The target is a DUF503 domain-containing protein from Planctomycetota.

Target sequence: MVLAILQFELLIPGAESLKDKRRVVNSLKDRLHREHQVSVAEVGLLDTPHAARMALALVTNDGRRAGQTLDRITTRLRALNEAELGDCSREILHDPKGEDSAPGPDGPDRSLDSEMLRRALDESEDAA

Starting binder: SEEEEEREEEIEELEEMIKQAEEDLKQAKEMAEESSDTQKIAFIIYLIEEDINFLEIMLKEAKQ

Co-folded model of the target and the binder:
Amino acid sequence: MVLAILQFELLIPGAESLKDKRRVVNSLKDRLHREHQVSVAEVGLLDTPHAARMALALVTNDGRRAGQTLDRITTRLRALNEAELGDCSREILHDPKGEDSAPGPDGPDRSLDSEMLRRALDESEDAA
Amino acid sequence: SEEEEEREEEIEELEEMIKQAEEDLKQAKEMAEESSDTQKIAFIIYLIEEDINFLEIMLKEAKQ
């Protein structure tokens, strides 16, 4: 079992209000879910109309397939008409019971931003 | 009618997407019990839960 995260920033220069941004973000969330069966949420820059910090989660049985799916999503994000892709990072977590062989990173050593993760956890606690 | 068929297809698609996301949530929670990456997996669980909420809203709107 493999869990994957892709975090990315969108620039939405045509959005002059949070309503405008919400339309673009919701359309993207729906499209990505239908095309790649991933869970997508806005996780930062919530008060900024012309930018959004996004994250998505992928659950799969195959780590190689996870990387390919994230690559396809990144290509889609670079081709958006209403938004421009900014910073983008990924993390792939393997199930320890699944017994993958050699330890080691599969690419650039990027980890989740501790500040972004803390903010997401804080918002969840407030909603509870 | 064509409009009713399109609505029924969207409802079925949304229901399937919710079922898939609920299965993903179950698997992420099971992995969280055995992994040392508890904070990263908690973030993933949060993302899946937010996605389910979004899909349920879309499903309610499609049924109206």

Every structure and outcome here comes from computation, and nothing has been measured.

## E34R

The first replacement is E34R, in the binder's first helix, where the glutamate sits close to the target's D95, another negative charge. The change is predicted to help binding greatly. The arginine forms a salt bridge with D95, and binder D37 gains contact with target L93. Turning repulsion into attraction is the likely reason, and this variant becomes the running best.

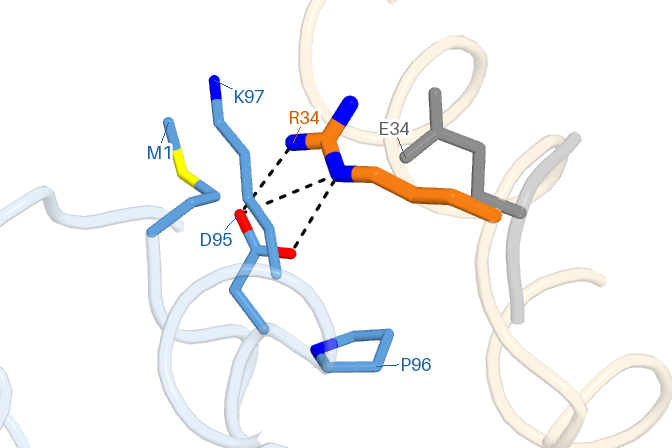
E34R beside target D95, P96 and K97, with the old side chain in gray, the new one in orange and target residues in blue. Each close-up shows one of several predicted models, with close polar atoms joined by dashes; some don't hold up in repeat predictions, and the text doesn't count them.

## A28L

A28L enlarges a first-helix alanine that rests against target L3. The binder bearing it is predicted to engage the target far less tightly than the running best does. Leucine still touches L3, but binder M31 shifts from target L93 and H94 toward M1, and binder D37 loses L93. The extra bulk probably pushes its neighbors out of place, so alanine stays.

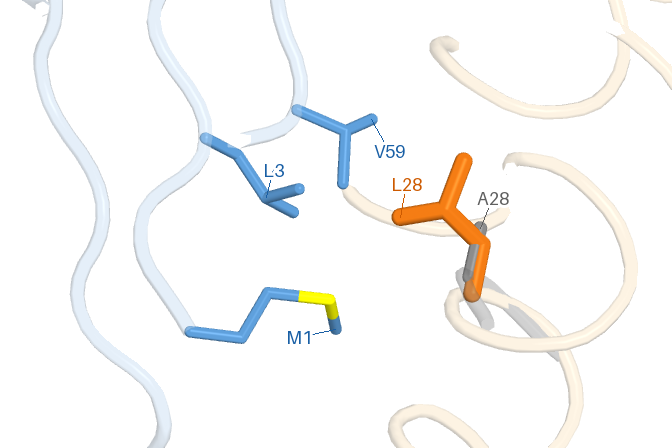
A28L near target M1, L3 and V59, with the old binder laid onto the new pose.

## L47F and F54Q

Both replacements are in the second helix, where L47 lies against target A55, L56 and A57, and F54 against target N26 and K29. The variant shows much poorer predicted binding, and no reliable bound structure emerges. A ring may crowd position 47, or glutamine may cover too little surface at 54, but the pair cannot be separated here.

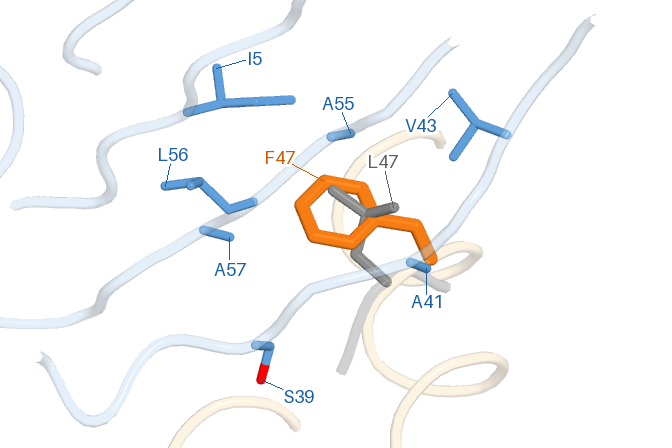
L47F among target residues including A55, L56 and A57.

## M17Y and M31A

In the first helix, M17 touches target H33 and R34, while M31 touches target L3, L93, H94 and D95. The binder bearing M17Y and M31A outperforms the running best in predicted binding.

Tyrosine keeps both of its predecessor's partners, and alanine keeps L3 and D95. Binder Q20 now meets target Q37, binder D24 hydrogen-bonds to it, and binder D51 trades a hydrogen bond with target S39 for one with the V40 backbone. Binder K40 loses its salt bridge to target E91, and binder I41 leaves target L3. A broader ring at one end and less bulk at the other may seat the helix better, though neither replacement can claim the credit alone. Both join E34R in the running best.

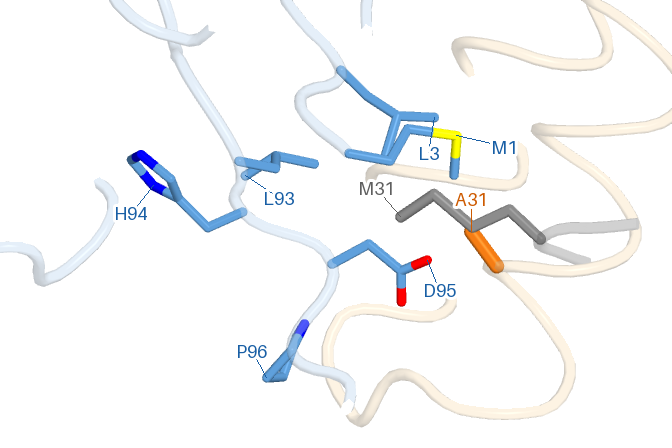
M31A near target L3, L93, H94 and D95.

## E13D and D51P

E13D shortens a first-helix residue that forms a salt bridge with target R34. D51P replaces a second-helix aspartate that hydrogen-bonds to target H33 and the V40 backbone. So here's the deal with this variant: it is predicted to bind much worse, and its position on the target is uncertain. Proline cannot make those side-chain bonds and tends to kink helices, which makes it a natural suspect, though the shorter acid could also contribute.

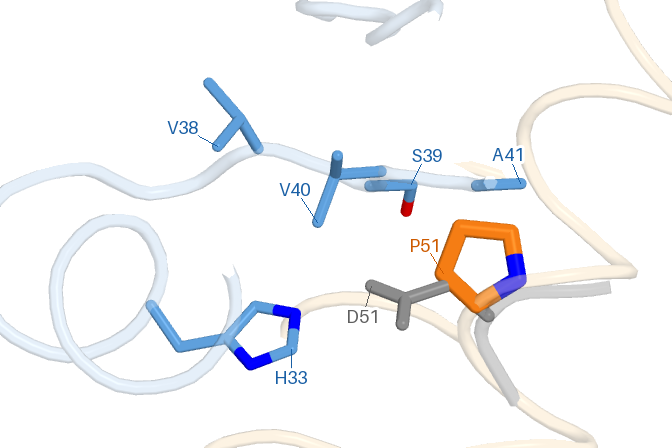
D51P near target H33, S39 and V40, with the variant laid onto the earlier design's pose.

## I44V and L55Y

In the second helix, I44 nestles against target L3, I5 and A57, and L55 leans on target H33. Together, I44V and L55Y are predicted to hurt binding badly. Both new residues keep the same partners, but binder Y17 loses target R34, and binder Q20 and D24 lose target Q37. Looser packing at 44 or extra bulk at 55 could be unsettling the first helix.

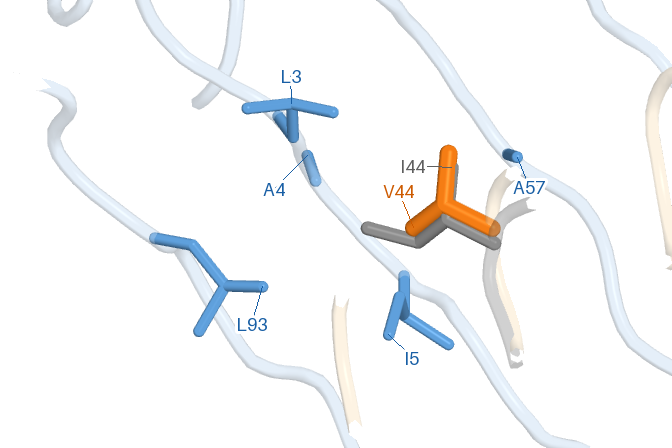
I44V against target L3, I5 and A57.

## Y17W and I48R

Y17W enlarges the ring lying on target H33 and R34, while I48R puts a charge on a second-helix position touching target S39. This binder is expected to engage the target far less tightly than the running best does. Its modelled placement is too uncertain to read contacts from. Burying an arginine is usually costly, but the tryptophan may also fit poorly.

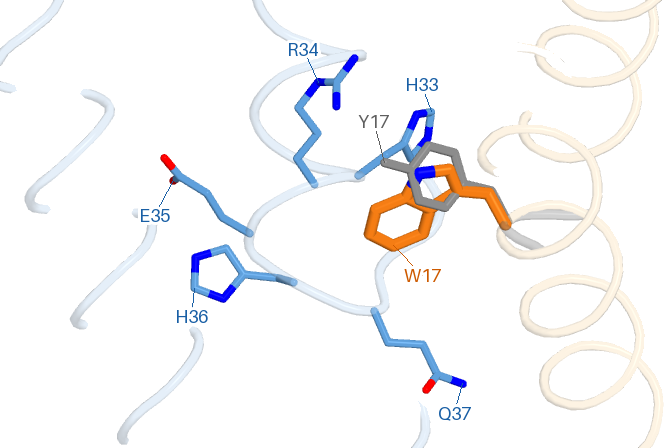
Y17W near target H33, R34 and Q37, with the variant laid onto the earlier design's pose.

## I44N

I44N puts a polar side chain where isoleucine meets target L3, I5 and A57. The variant shows poorer predicted binding. Asparagine keeps L3 and I5 and hydrogen-bonds to the backbone of target A4, but no longer reaches A57. The new bond apparently does not pay for placing an amide in a greasy patch.

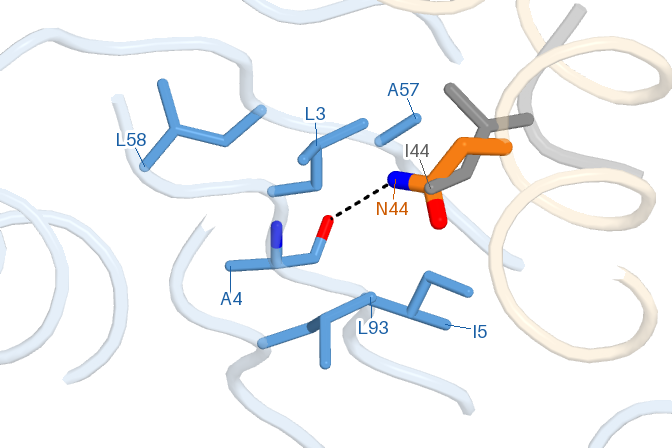
I44N near target L3, A4, I5 and A57.

## Y17F and F54L

Y17F removes the hydroxyl from the ring on target H33 and R34. F54L replaces the ring that spans target N26, K29 and H33. In the prediction, this binder falls far short of the running best. F17 retains only R34, L54 merely grazes K29, and the binder's contacts with target Q37 disappear. Both replacements reduce coverage of the target's helix, so either could be responsible.

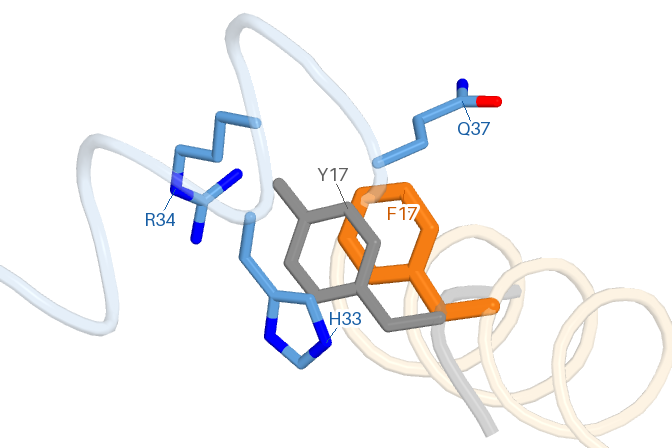
Y17F beside target H33, R34 and Q37.

## A31V and F43Y

A31V adds bulk next to target L3 and D95. F43Y adds a hydroxyl to a second-helix ring touching target I5, Q7, V43 and A55. The upshot is that this variant is predicted to bind about the same. Valine also reaches target M1, while tyrosine hydrogen-bonds to Q7 but loses V43. Gains and losses may cancel, and the running best stays as it is.

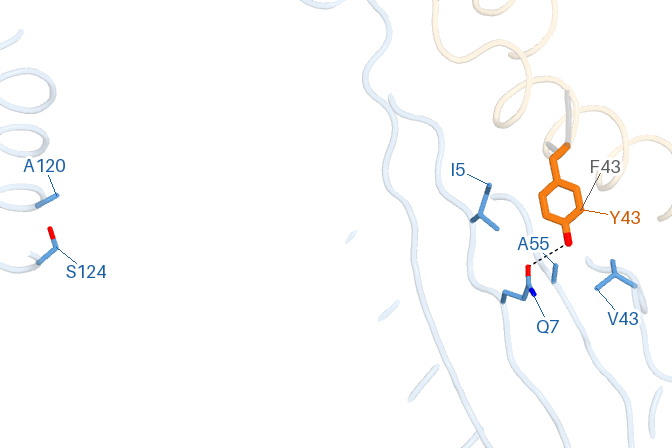
F43Y among target I5, Q7, V43 and A55.

## K40Y

K40Y replaces a second-helix lysine that rests on target L93. The change is neutral for predicted binding. Tyrosine touches target L3, I5, E91 and L93 and hydrogen-bonds to the backbones of L3 and E91. Meanwhile, binder A31 loses target D95 and binder F43 loses target Q7. Those losses may offset the richer local contacts, and the replacement is not carried forward.

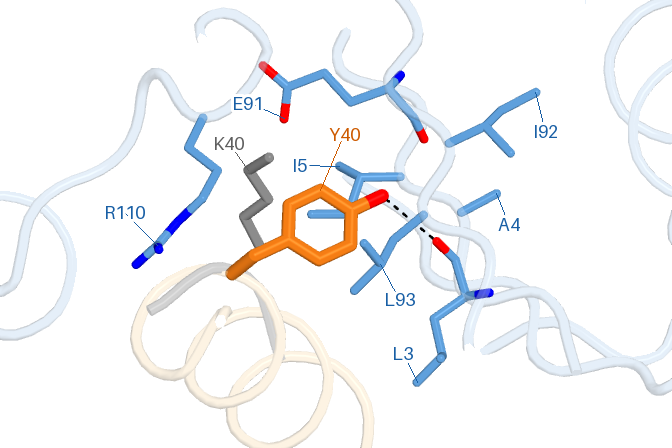
K40Y near target L3, I5, E91 and L93, with the old binder laid onto the new pose.

## L55F

L55F swaps the leucine against target H33 for an aromatic ring. This binder is predicted to hold the target far less tightly than the running best does. Phenylalanine still touches H33, but binder Q20 and D24 lose target Q37, and binder D51 switches its hydrogen bond from the target's V40 backbone to S39. The L55Y variant also lost the Q37 contacts, suggesting that a ring here changes how the binder sits.

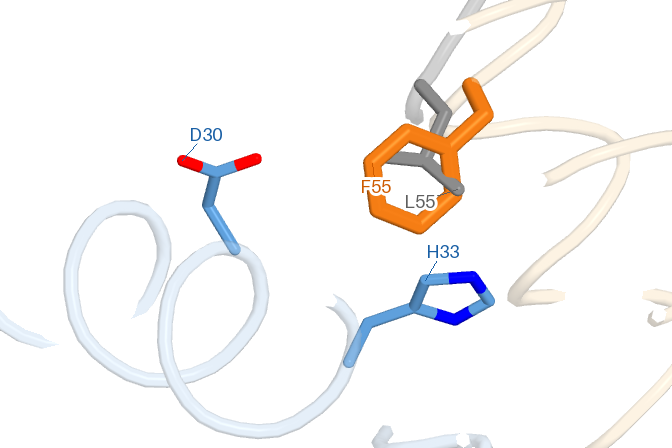
L55F beside target D30 and H33.

## D51N

D51N removes the charge from the residue that hydrogen-bonds to target H33 and the V40 backbone. The variant shows essentially unchanged predicted binding. Asparagine preserves both bonds and adds one to target S39. Shape and hydrogen bonding seem to matter more here than charge. With no clear gain, the running best keeps aspartate.

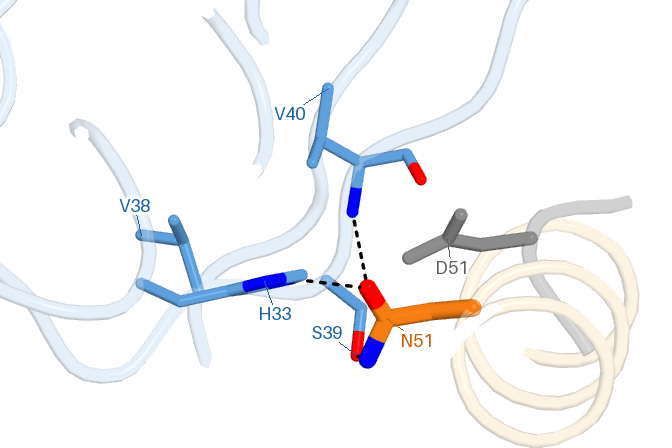
D51N among target H33, S39 and V40.

## F54L

F54L now appears alone, removing the ring that covers target N26, K29 and H33. The binder bearing it underperforms the running best by a wide margin in predicted binding. Again leucine only brushes K29, and binder D24 and D51 lose their hydrogen bonds to target Q37 and V40, respectively. Hydrophobicity alone seems insufficient without the ring's breadth. This replacement could account for the earlier drop with Y17F, leaving that one's own effect unknown.

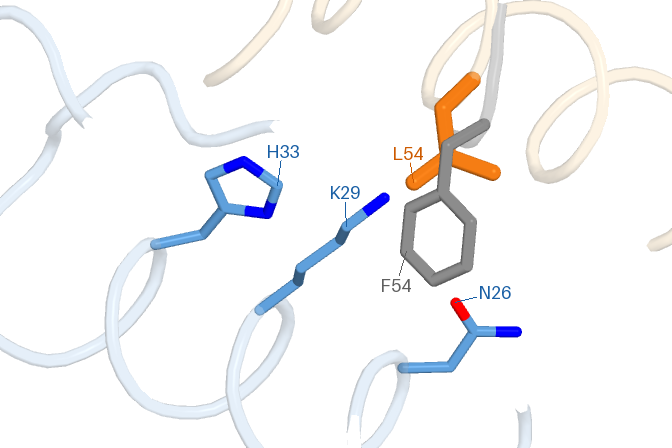
F54L facing target N26, K29 and H33.

## L47M

L47M puts a longer, more flexible chain where leucine sits on target A55, L56 and A57. Here's the deal with this one: it is predicted to bind worse. Methionine keeps those partners and spreads to target S39, V40 and A41, but binder I44 loses target A57 and binder D24 loses its bond to target Q37. Compact leucine probably fills this spot with less disturbance to its neighbors.

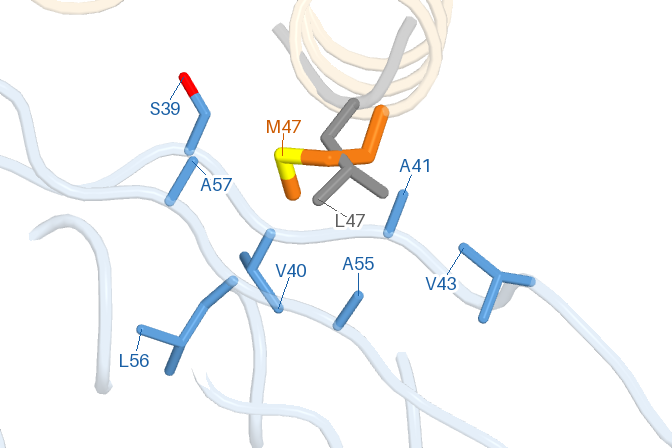
L47M over target S39, V40, A41, A55, L56 and A57.

## Q39W and I44W

Two tryptophans enter the second helix. Binder Q39 has no consistent partner on the target, whereas I44 contacts target L3, I5 and A57. The change is predicted to hurt binding severely.

W39 finds no lasting partner either. W44 keeps L3 and A57 but trades I5 for target M1 and V59, and the whole binder shifts, losing the Y17 contact with target R34 and its hold on target Q37. Crowding at 44 is a plausible cause, although this variant does not isolate it.

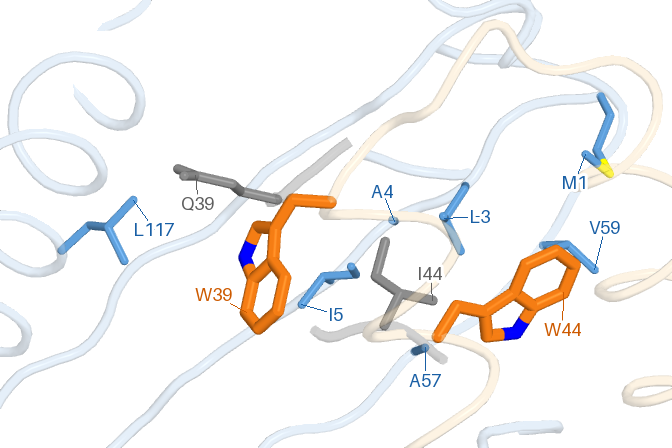
I44W and Q39W, with target residues including M1, L3, I5, A57 and V59.

## D51S

D51S shortens the side chain linking target H33 to the V40 backbone. This binder is expected to engage the target less tightly than the running best does. Serine keeps the bond to H33 but loses V40, and the binder's contacts with target Q37 go too. Since asparagine is tolerated, the likely problem is reach: serine seems too short to bridge both partners.

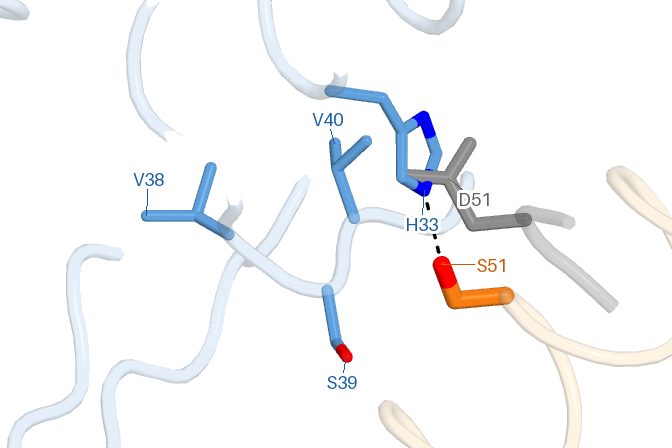
D51S near target H33, S39 and V40.

## E13N and I48L

E13N removes the charge that pairs with target R34, and I48L reshapes the side chain against target S39. The variant shows poorer predicted binding. Leucine still touches S39, but asparagine has no stable target contact, and the binder loses target Q37 along with the contact between its A31 and target L3. The missing salt bridge is an appealing explanation, though leucine's different branching may share the blame.

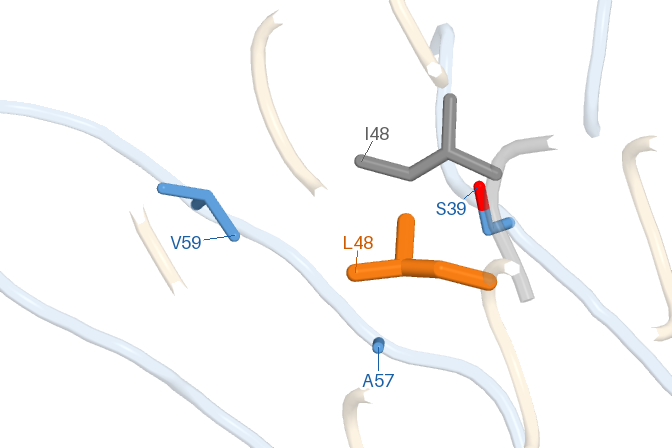
I48L near target S39, A57 and V59.

## What the predictions favor

The best design overall carries E34R, M17Y and M31A. It is predicted to bind far better than the starting binder, with a confidently modelled interface.

Final binder: SEEEEEREEEIEELEEYIKQAEEDLKQAKEAAERSSDTQKIAFIIYLIEEDINFLEIMLKEAKQ

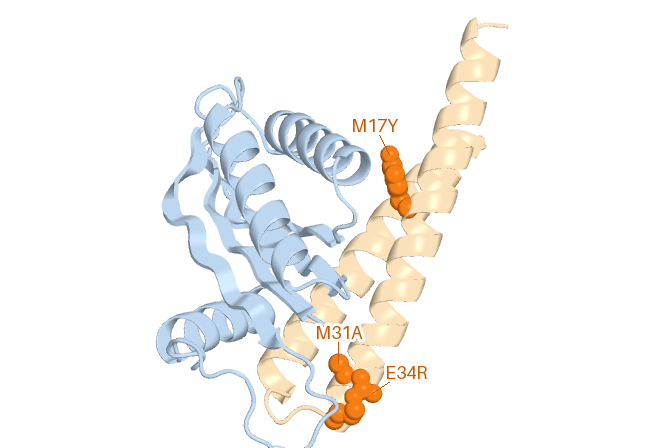
The whole final complex, with the target in pale blue, the binder in pale orange and side chains that differ from the start as orange spheres.

On the binder's first helix, the predictions favor complementary charges: arginine at 34 facing target D95, and probably glutamate at 13 facing target R34. They favor a small residue at 28, and tyrosine at 17 paired with alanine at 31. Binder Q20 and D24 meet target Q37, and many variants with weaker predicted binding lose one or both of these contacts.

On the second helix, they favor medium-sized hydrophobic side chains against the target's strands, with isoleucine at 44 and leucine at 47. Position 51 suits aspartate or asparagine, long enough to link target H33 and the V40 backbone. Against the target's helix, phenylalanine is preferred at 54 and leucine at 55. Positions 40 and 43 appear more forgiving, accepting tyrosine without a gain, the latter alongside A31V.

The things to avoid are a negative charge beside target D95, extra bulk at binder position 28, a polar residue at 44, a short one at 51, losing the ring at 54 and adding one at 55. New contacts alone do not ensure better predicted binding, since they often come at the expense of others.